# Side-chain replacements in a minibinder against a Bacteroidota arsenate reductase

Target, arsenate reductase: MILYGIPNCNTIKKTINWLQDHKIPFRFHNYKKEGIPLAKLKEWNKEAGWPAFFNKSSSTWKLQKKDITALTAARALAIMKENPSIIKRPILEYKGKLIVGYDEALFNKIFLTTKKETK

Starting binder, 74 residues: SKDKRKIKKMIKEADGLIKQVLELEEEDVSAVIFLDRLIDKIRKEKSAKKAKKIFKKLKKKAKKFMKELRAANQ

The target site combines a largely helical, nonpolar patch (Leu38, Ala74, Leu77, Ala78, Ile79) with charged residues (Lys42, Lys66, Arg75, Lys81, Glu82). The binder meets it with helix 1, helix 2 and the loop between them. All structures and effects on binding described here are model predictions, and none has been measured.

## 1. E23D+V29S+D40L

The predicted affinity of the E23D+V29S+D40L variant decreases sharply. In the starting binder, loop residue Val29 rests against target Leu38, Ala78, Lys81 and Glu82, Asp40 in helix 2 forms salt bridges with target Lys66 and Arg75, and Glu23 in helix 1 grazes target Lys42. The variant cannot be placed reliably on the target. Lost nonpolar packing and lost charge pairing are both plausible causes.

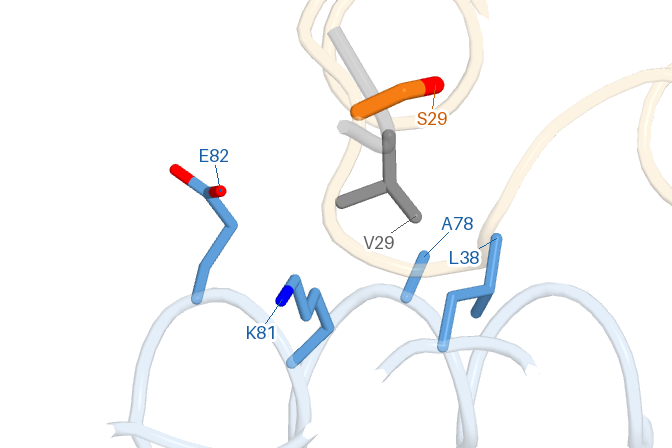
V29S, overlaid on the earlier design's pose, with the old side chain gray, the new one orange and target Leu38, Ala78, Lys81 and Glu82 blue. These views use one predicted model apiece and draw its polar contacts as dashes; a bond that most other predictions lack is treated as absent in the text.

## 2. E25K

Judged against the starting design, the E25K variant's modelled hold is much looser. This loop position keeps its backbone hydrogen bond to target Lys42, and binder Glu27 gains contacts with target Leu38 and Lys81, so the contacts do not explain the loss. A positive charge near target Lys42 may be unfavorable.

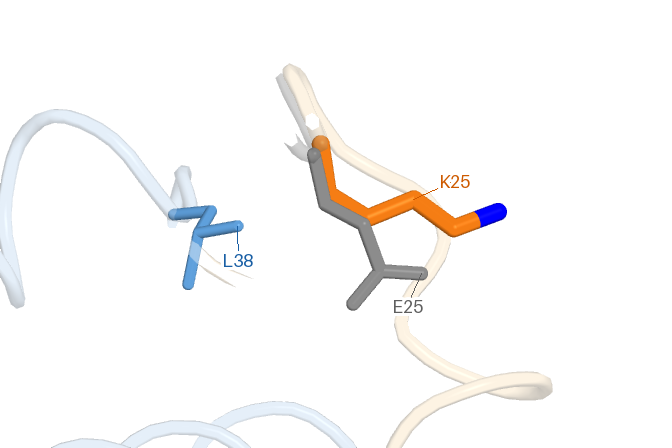
E25K beside target Leu38.

## 3. V32I

With V32I, the binder is expected to bind far less tightly. Either side chain at this helix 2 position lies against target Ala78. However, binder Leu22 trades target Leu77 for Lys42, and binder Ile39 leaves target Arg75. The extra carbon may crowd a close fit and shift the binder.

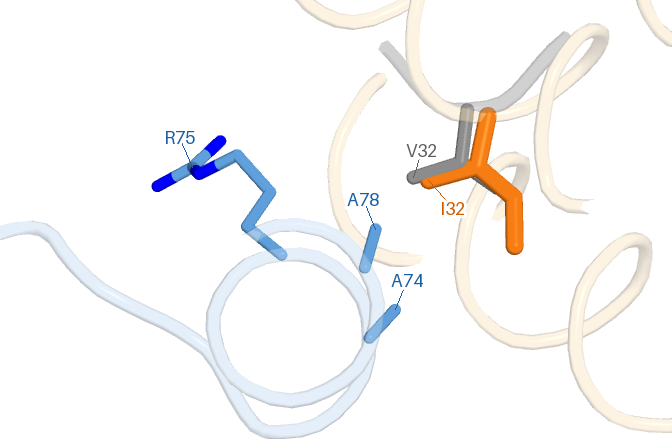
V32I with target Ala74, Arg75 and Ala78.

## 4. E23D

Carrying E23D, the binder is predicted to attach more firmly, and this becomes the best design so far. The shorter acid in helix 1 still only brushes target Lys42. Binder Glu27 gains a hydrogen bond to the backbone of target Leu38 and settles against target Lys81. The same contacts appear with E25K, so they alone do not explain the gain.

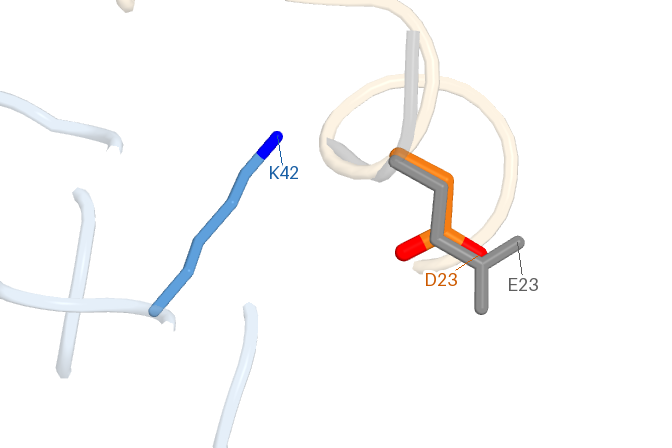
E23D near target Lys42.

## 5. I39L

Variant I39L shows a large computed loss in affinity relative to the E23D design. Binder Ile39, in helix 2, leans on target Arg75, whereas leucine makes no lasting contact. Binder Ile18 also loses that arginine, and binder Glu27 loses its new contacts. Isoleucine's branching probably suits the nonpolar stem of the arginine better.

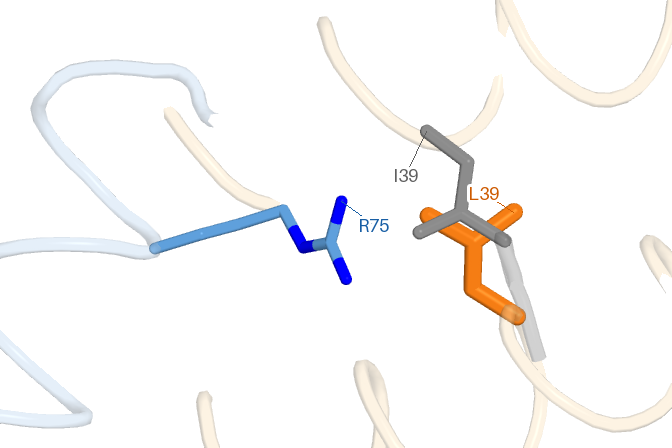
I39L beside target Arg75.

## 6. K6E+E25V+I33L

For K6E+E25V+I33L, the predicted outcome is a gain of affinity, and all three replacements join E23D in the best design so far. Binder Val25 keeps the backbone hydrogen bond to target Lys42 and adds nonpolar contact with target Leu38. In helix 2, Leu33 covers target Ala78, Ile79 and Glu82, as isoleucine does. Position 6, in helix 1, has no persistent target contact, and binder Val29 loses target Glu82. The new valine packing is a plausible contributor, but no replacement can be credited alone.

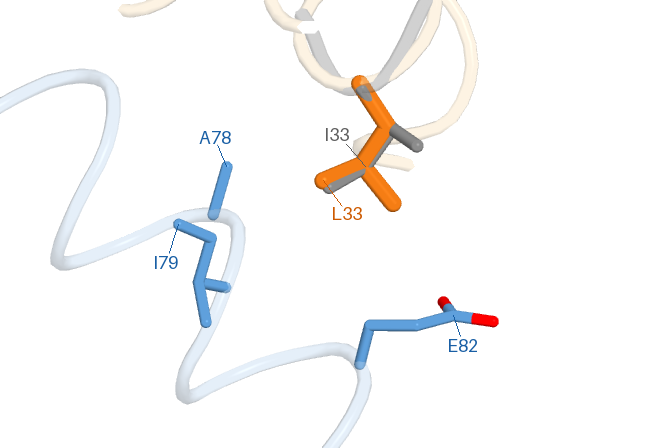
I33L with target Ala78, Ile79 and Glu82.

## 7. D15I

The D15I variant's predicted affinity decreases greatly. Both side chains at this helix 1 position touch target Thr72. Although some contacts form elsewhere, binder Ile18 loses target Arg75, binder Leu33 loses target Ile79, and binder Asp36 loses its salt bridge to target Lys66. An acid may suit the surroundings of target Arg75 better than a branched hydrocarbon.

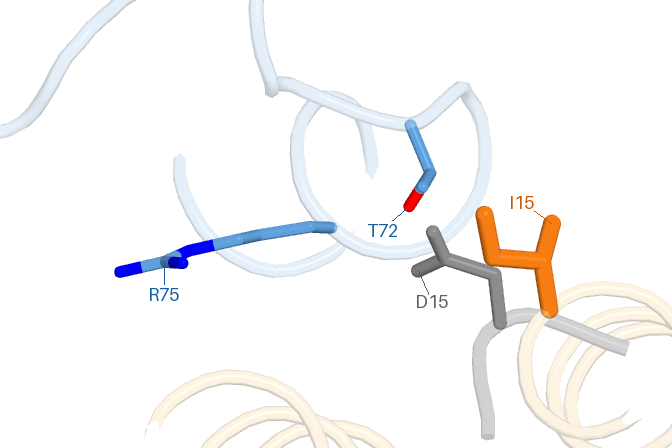
D15I near target Thr72 and Arg75.

## 8. D36Y+D40Q+R43M

Against the best design so far, the modelled hold of D36Y+D40Q+R43M is much looser. In helix 2, Asp36 and Asp40 each pair with target Lys66 and Arg75. Binder Tyr36 instead lies against target Arg75 and Ile79, while Gln40 scarcely reaches target Lys66. R43M removes a positive charge near target Arg75 but gives up contact with target Ala70. The missing salt bridges are the likeliest cause, though their effect is not isolated.

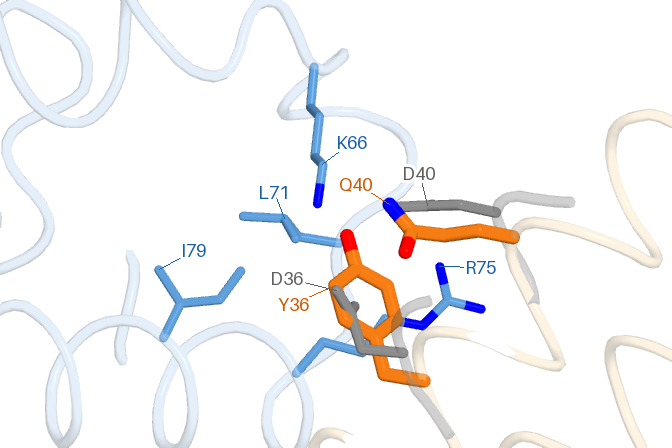
D36Y and D40Q with target Lys66, Leu71, Arg75 and Ile79.

## 9. E27D

With E27D, the binder is expected to bind about as tightly, and Glu27 is retained. The shorter loop residue no longer lies along target Lys81 but preserves the salt bridge to it and the hydrogen bond to the backbone of target Leu38. That packing seems dispensable.

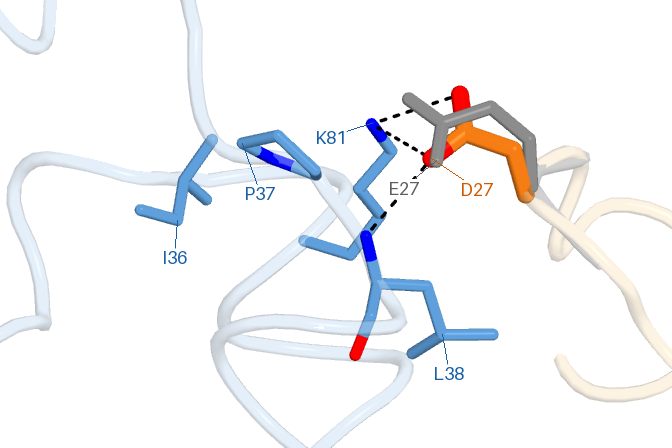
E27D with target Ile36, Pro37, Leu38 and Lys81.

## 10. D23Y+V32A+L33Q

Carrying D23Y+V32A+L33Q, the binder is predicted to attach far less firmly. Binder Tyr23, like aspartate, only skims target Lys42. Binder Ala32 nearly loses target Ala78, and Gln33 keeps target Glu82 but leaves Ala78 and Ile79. Thinning the nonpolar face of helix 2 probably costs affinity, although each replacement's share is unknown.

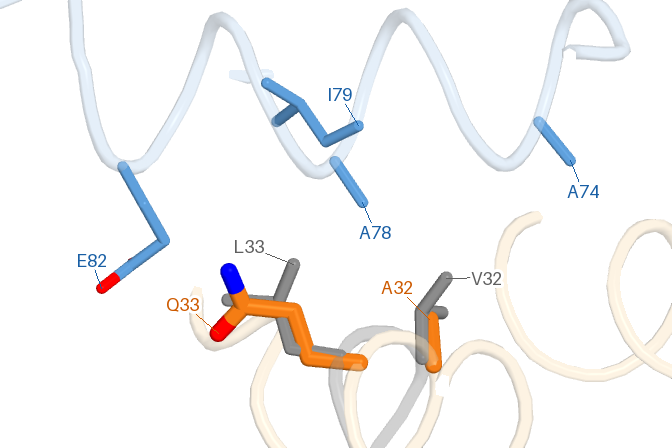
L33Q and V32A with target Ala74, Ala78, Ile79 and Glu82.

## 11. L22F

Variant L22F shows essentially no computed change in affinity and is not carried forward. The ring, in helix 1, keeps leucine's contacts with target Leu38, Ala74 and Leu77, and presses against target Lys42 in place of the backbone hydrogen bond. Binder Val25 loses target Leu38, so gains and losses may cancel.

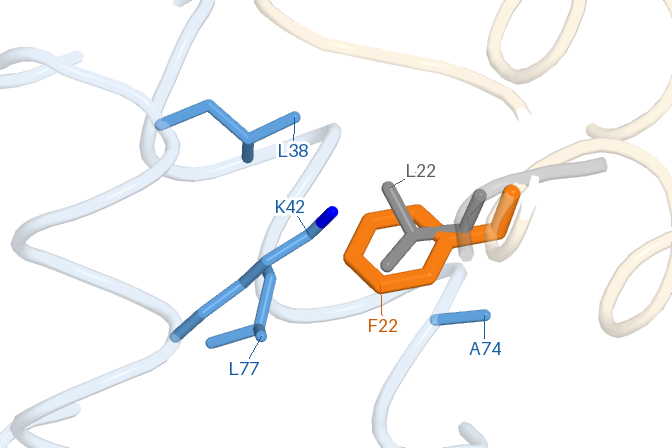
L22F among target Leu38, Lys42, Ala74 and Leu77.

## 12. L33K

For L33K, the predicted outcome is a loss of affinity. Lysine forms a salt bridge with target Glu82 but abandons leucine's packing against target Ala78 and Ile79, and binder Ile18 loses target Arg75. The charge pair apparently does not repay the lost nonpolar contact.

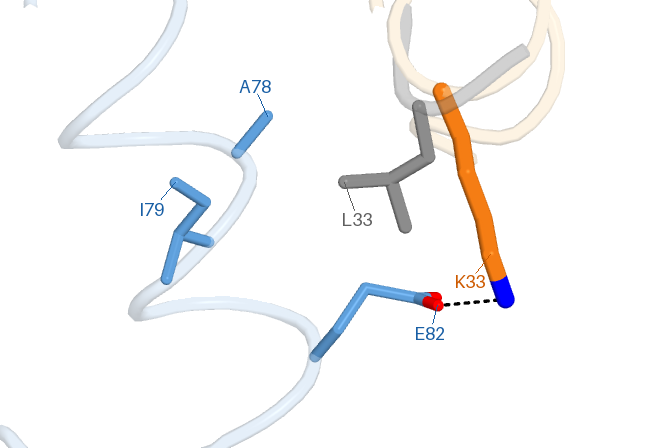
L33K with target Ala78, Ile79 and Glu82.

## 13. I11L

The I11L variant's predicted affinity is roughly maintained, and Ile11 stays. Neither side chain at this helix 1 position engages the target consistently, which probably explains the tolerance.

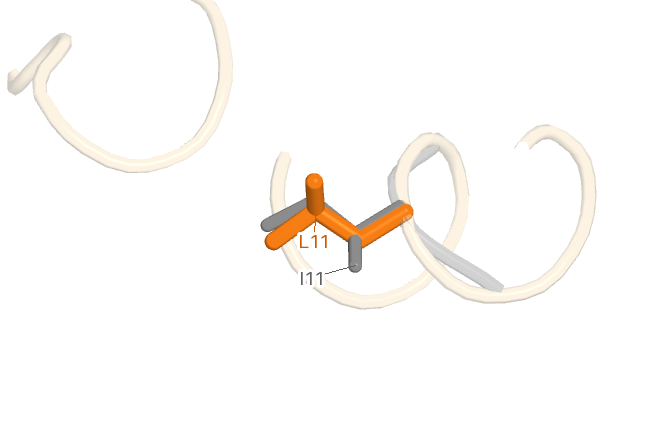
I11L, with no target residue near enough to draw.

## 14. L33F

Judged against the best design so far, the L33F variant's modelled hold is far looser. Phenylalanine touches target Ala78, Ile79 and Glu82, just as leucine does. Some contacts form elsewhere, but binder Ile18 and Arg43 lose target Arg75 and Ala70, respectively. The ring may be too bulky for the helices to seat as before.

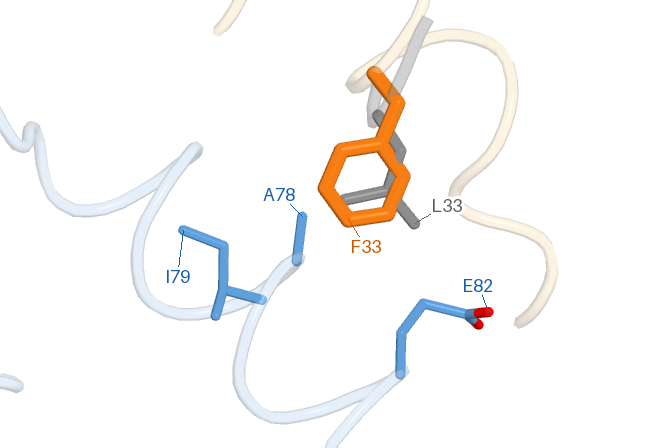
L33F beside target Ala78, Ile79 and Glu82.

## 15. V29S

With V29S, the binder is expected to bind much less tightly. Binder Val29 fits among target Leu38, Ala78 and Lys81, and with serine no dependable binding arrangement emerges. A small polar group presumably cannot fill this nonpolar space. V29S could therefore account for the loss in variant 1, leaving the effect of D40L unresolved.

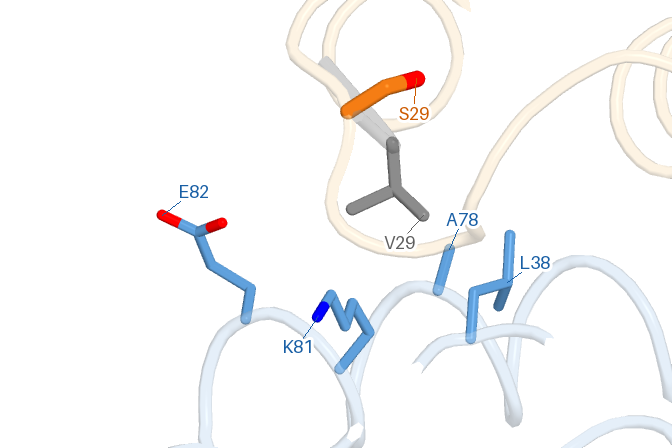
V29S, overlaid on the earlier design's pose, with target Leu38, Ala78, Lys81 and Glu82.

## 16. V25Y

Carrying V25Y, the binder is predicted to attach less firmly. The backbone hydrogen bond to target Lys42 survives, but contact with target Leu38 disappears. Of glutamate, lysine, valine and tyrosine, only valine nestles against that leucine, suggesting a preference for a compact nonpolar group.

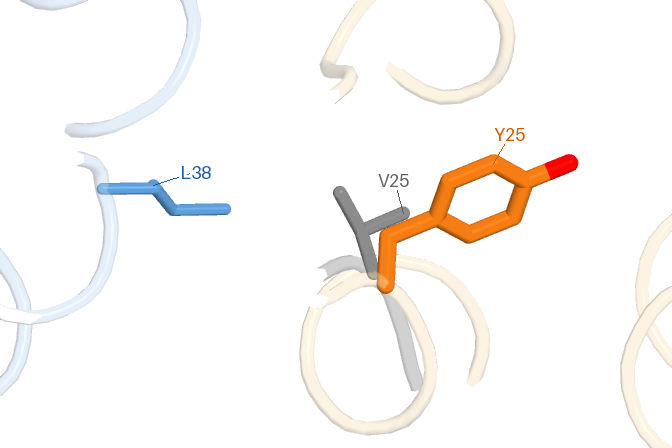
V25Y near target Leu38.

## 17. E27R

For E27R, the predicted outcome is little or no change in affinity, and Glu27 stays. Arginine gives up the salt bridge to target Lys81, which it hardly reaches, and the hydrogen bond to the backbone of target Leu38. These interactions appear to contribute little, perhaps because water competes for them.

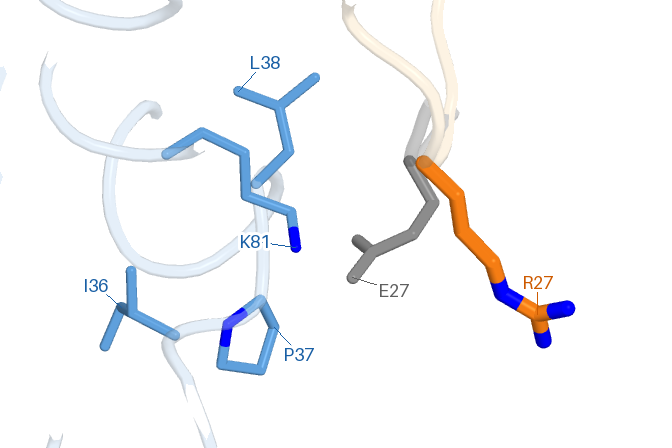
E27R with target Ile36, Pro37, Leu38 and Lys81.

## The final design and what the predictions favor

The best design overall is variant 6, which carries K6E+E23D+E25V+I33L. It is predicted to bind far more tightly than the starting design, and its interface is modelled with confidence.

Final binder: SKDKREIKKMIKEADGLIKQVLDLVEEDVSAVLFLDRLIDKIRKEKSAKKAKKIFKKLKKKAKKFMKELRAANQ

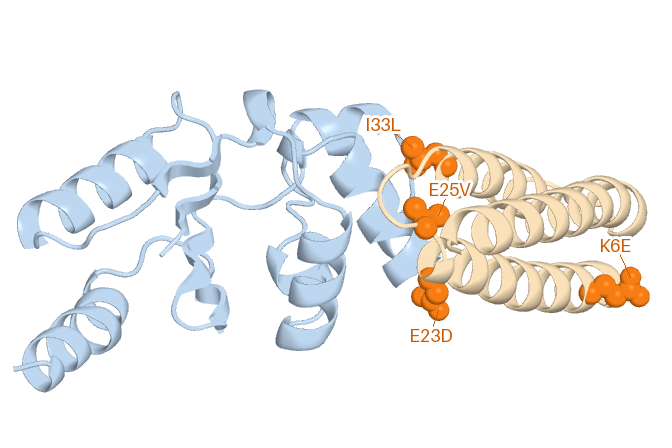
The final complex, with the target pale blue, the binder pale orange and side chains that differ from the start as orange spheres.

The predictions favor closely fitted aliphatic side chains on the binder: Val29 among target Leu38, Ala78 and Lys81, Val32 on target Ala78, Leu33 or isoleucine over target Ala78 and Ile79, and Ile39 against target Arg75. Binder position 25 does best with valine, while position 22 accepts leucine or phenylalanine. Around the target's positive charges, they favor binder Asp15 and Asp23 and probably the salt-bridging Asp36 and Asp40, which are tested only in combinations. Binder positions 11 and 27 tolerate the replacements tried.

In the binder, the predictions argue against polar groups at 29 or 33, extra bulk at 32 or 33, altered branching at 39, lysine or tyrosine at 25, and stripping the acids that face target Lys66 and Arg75.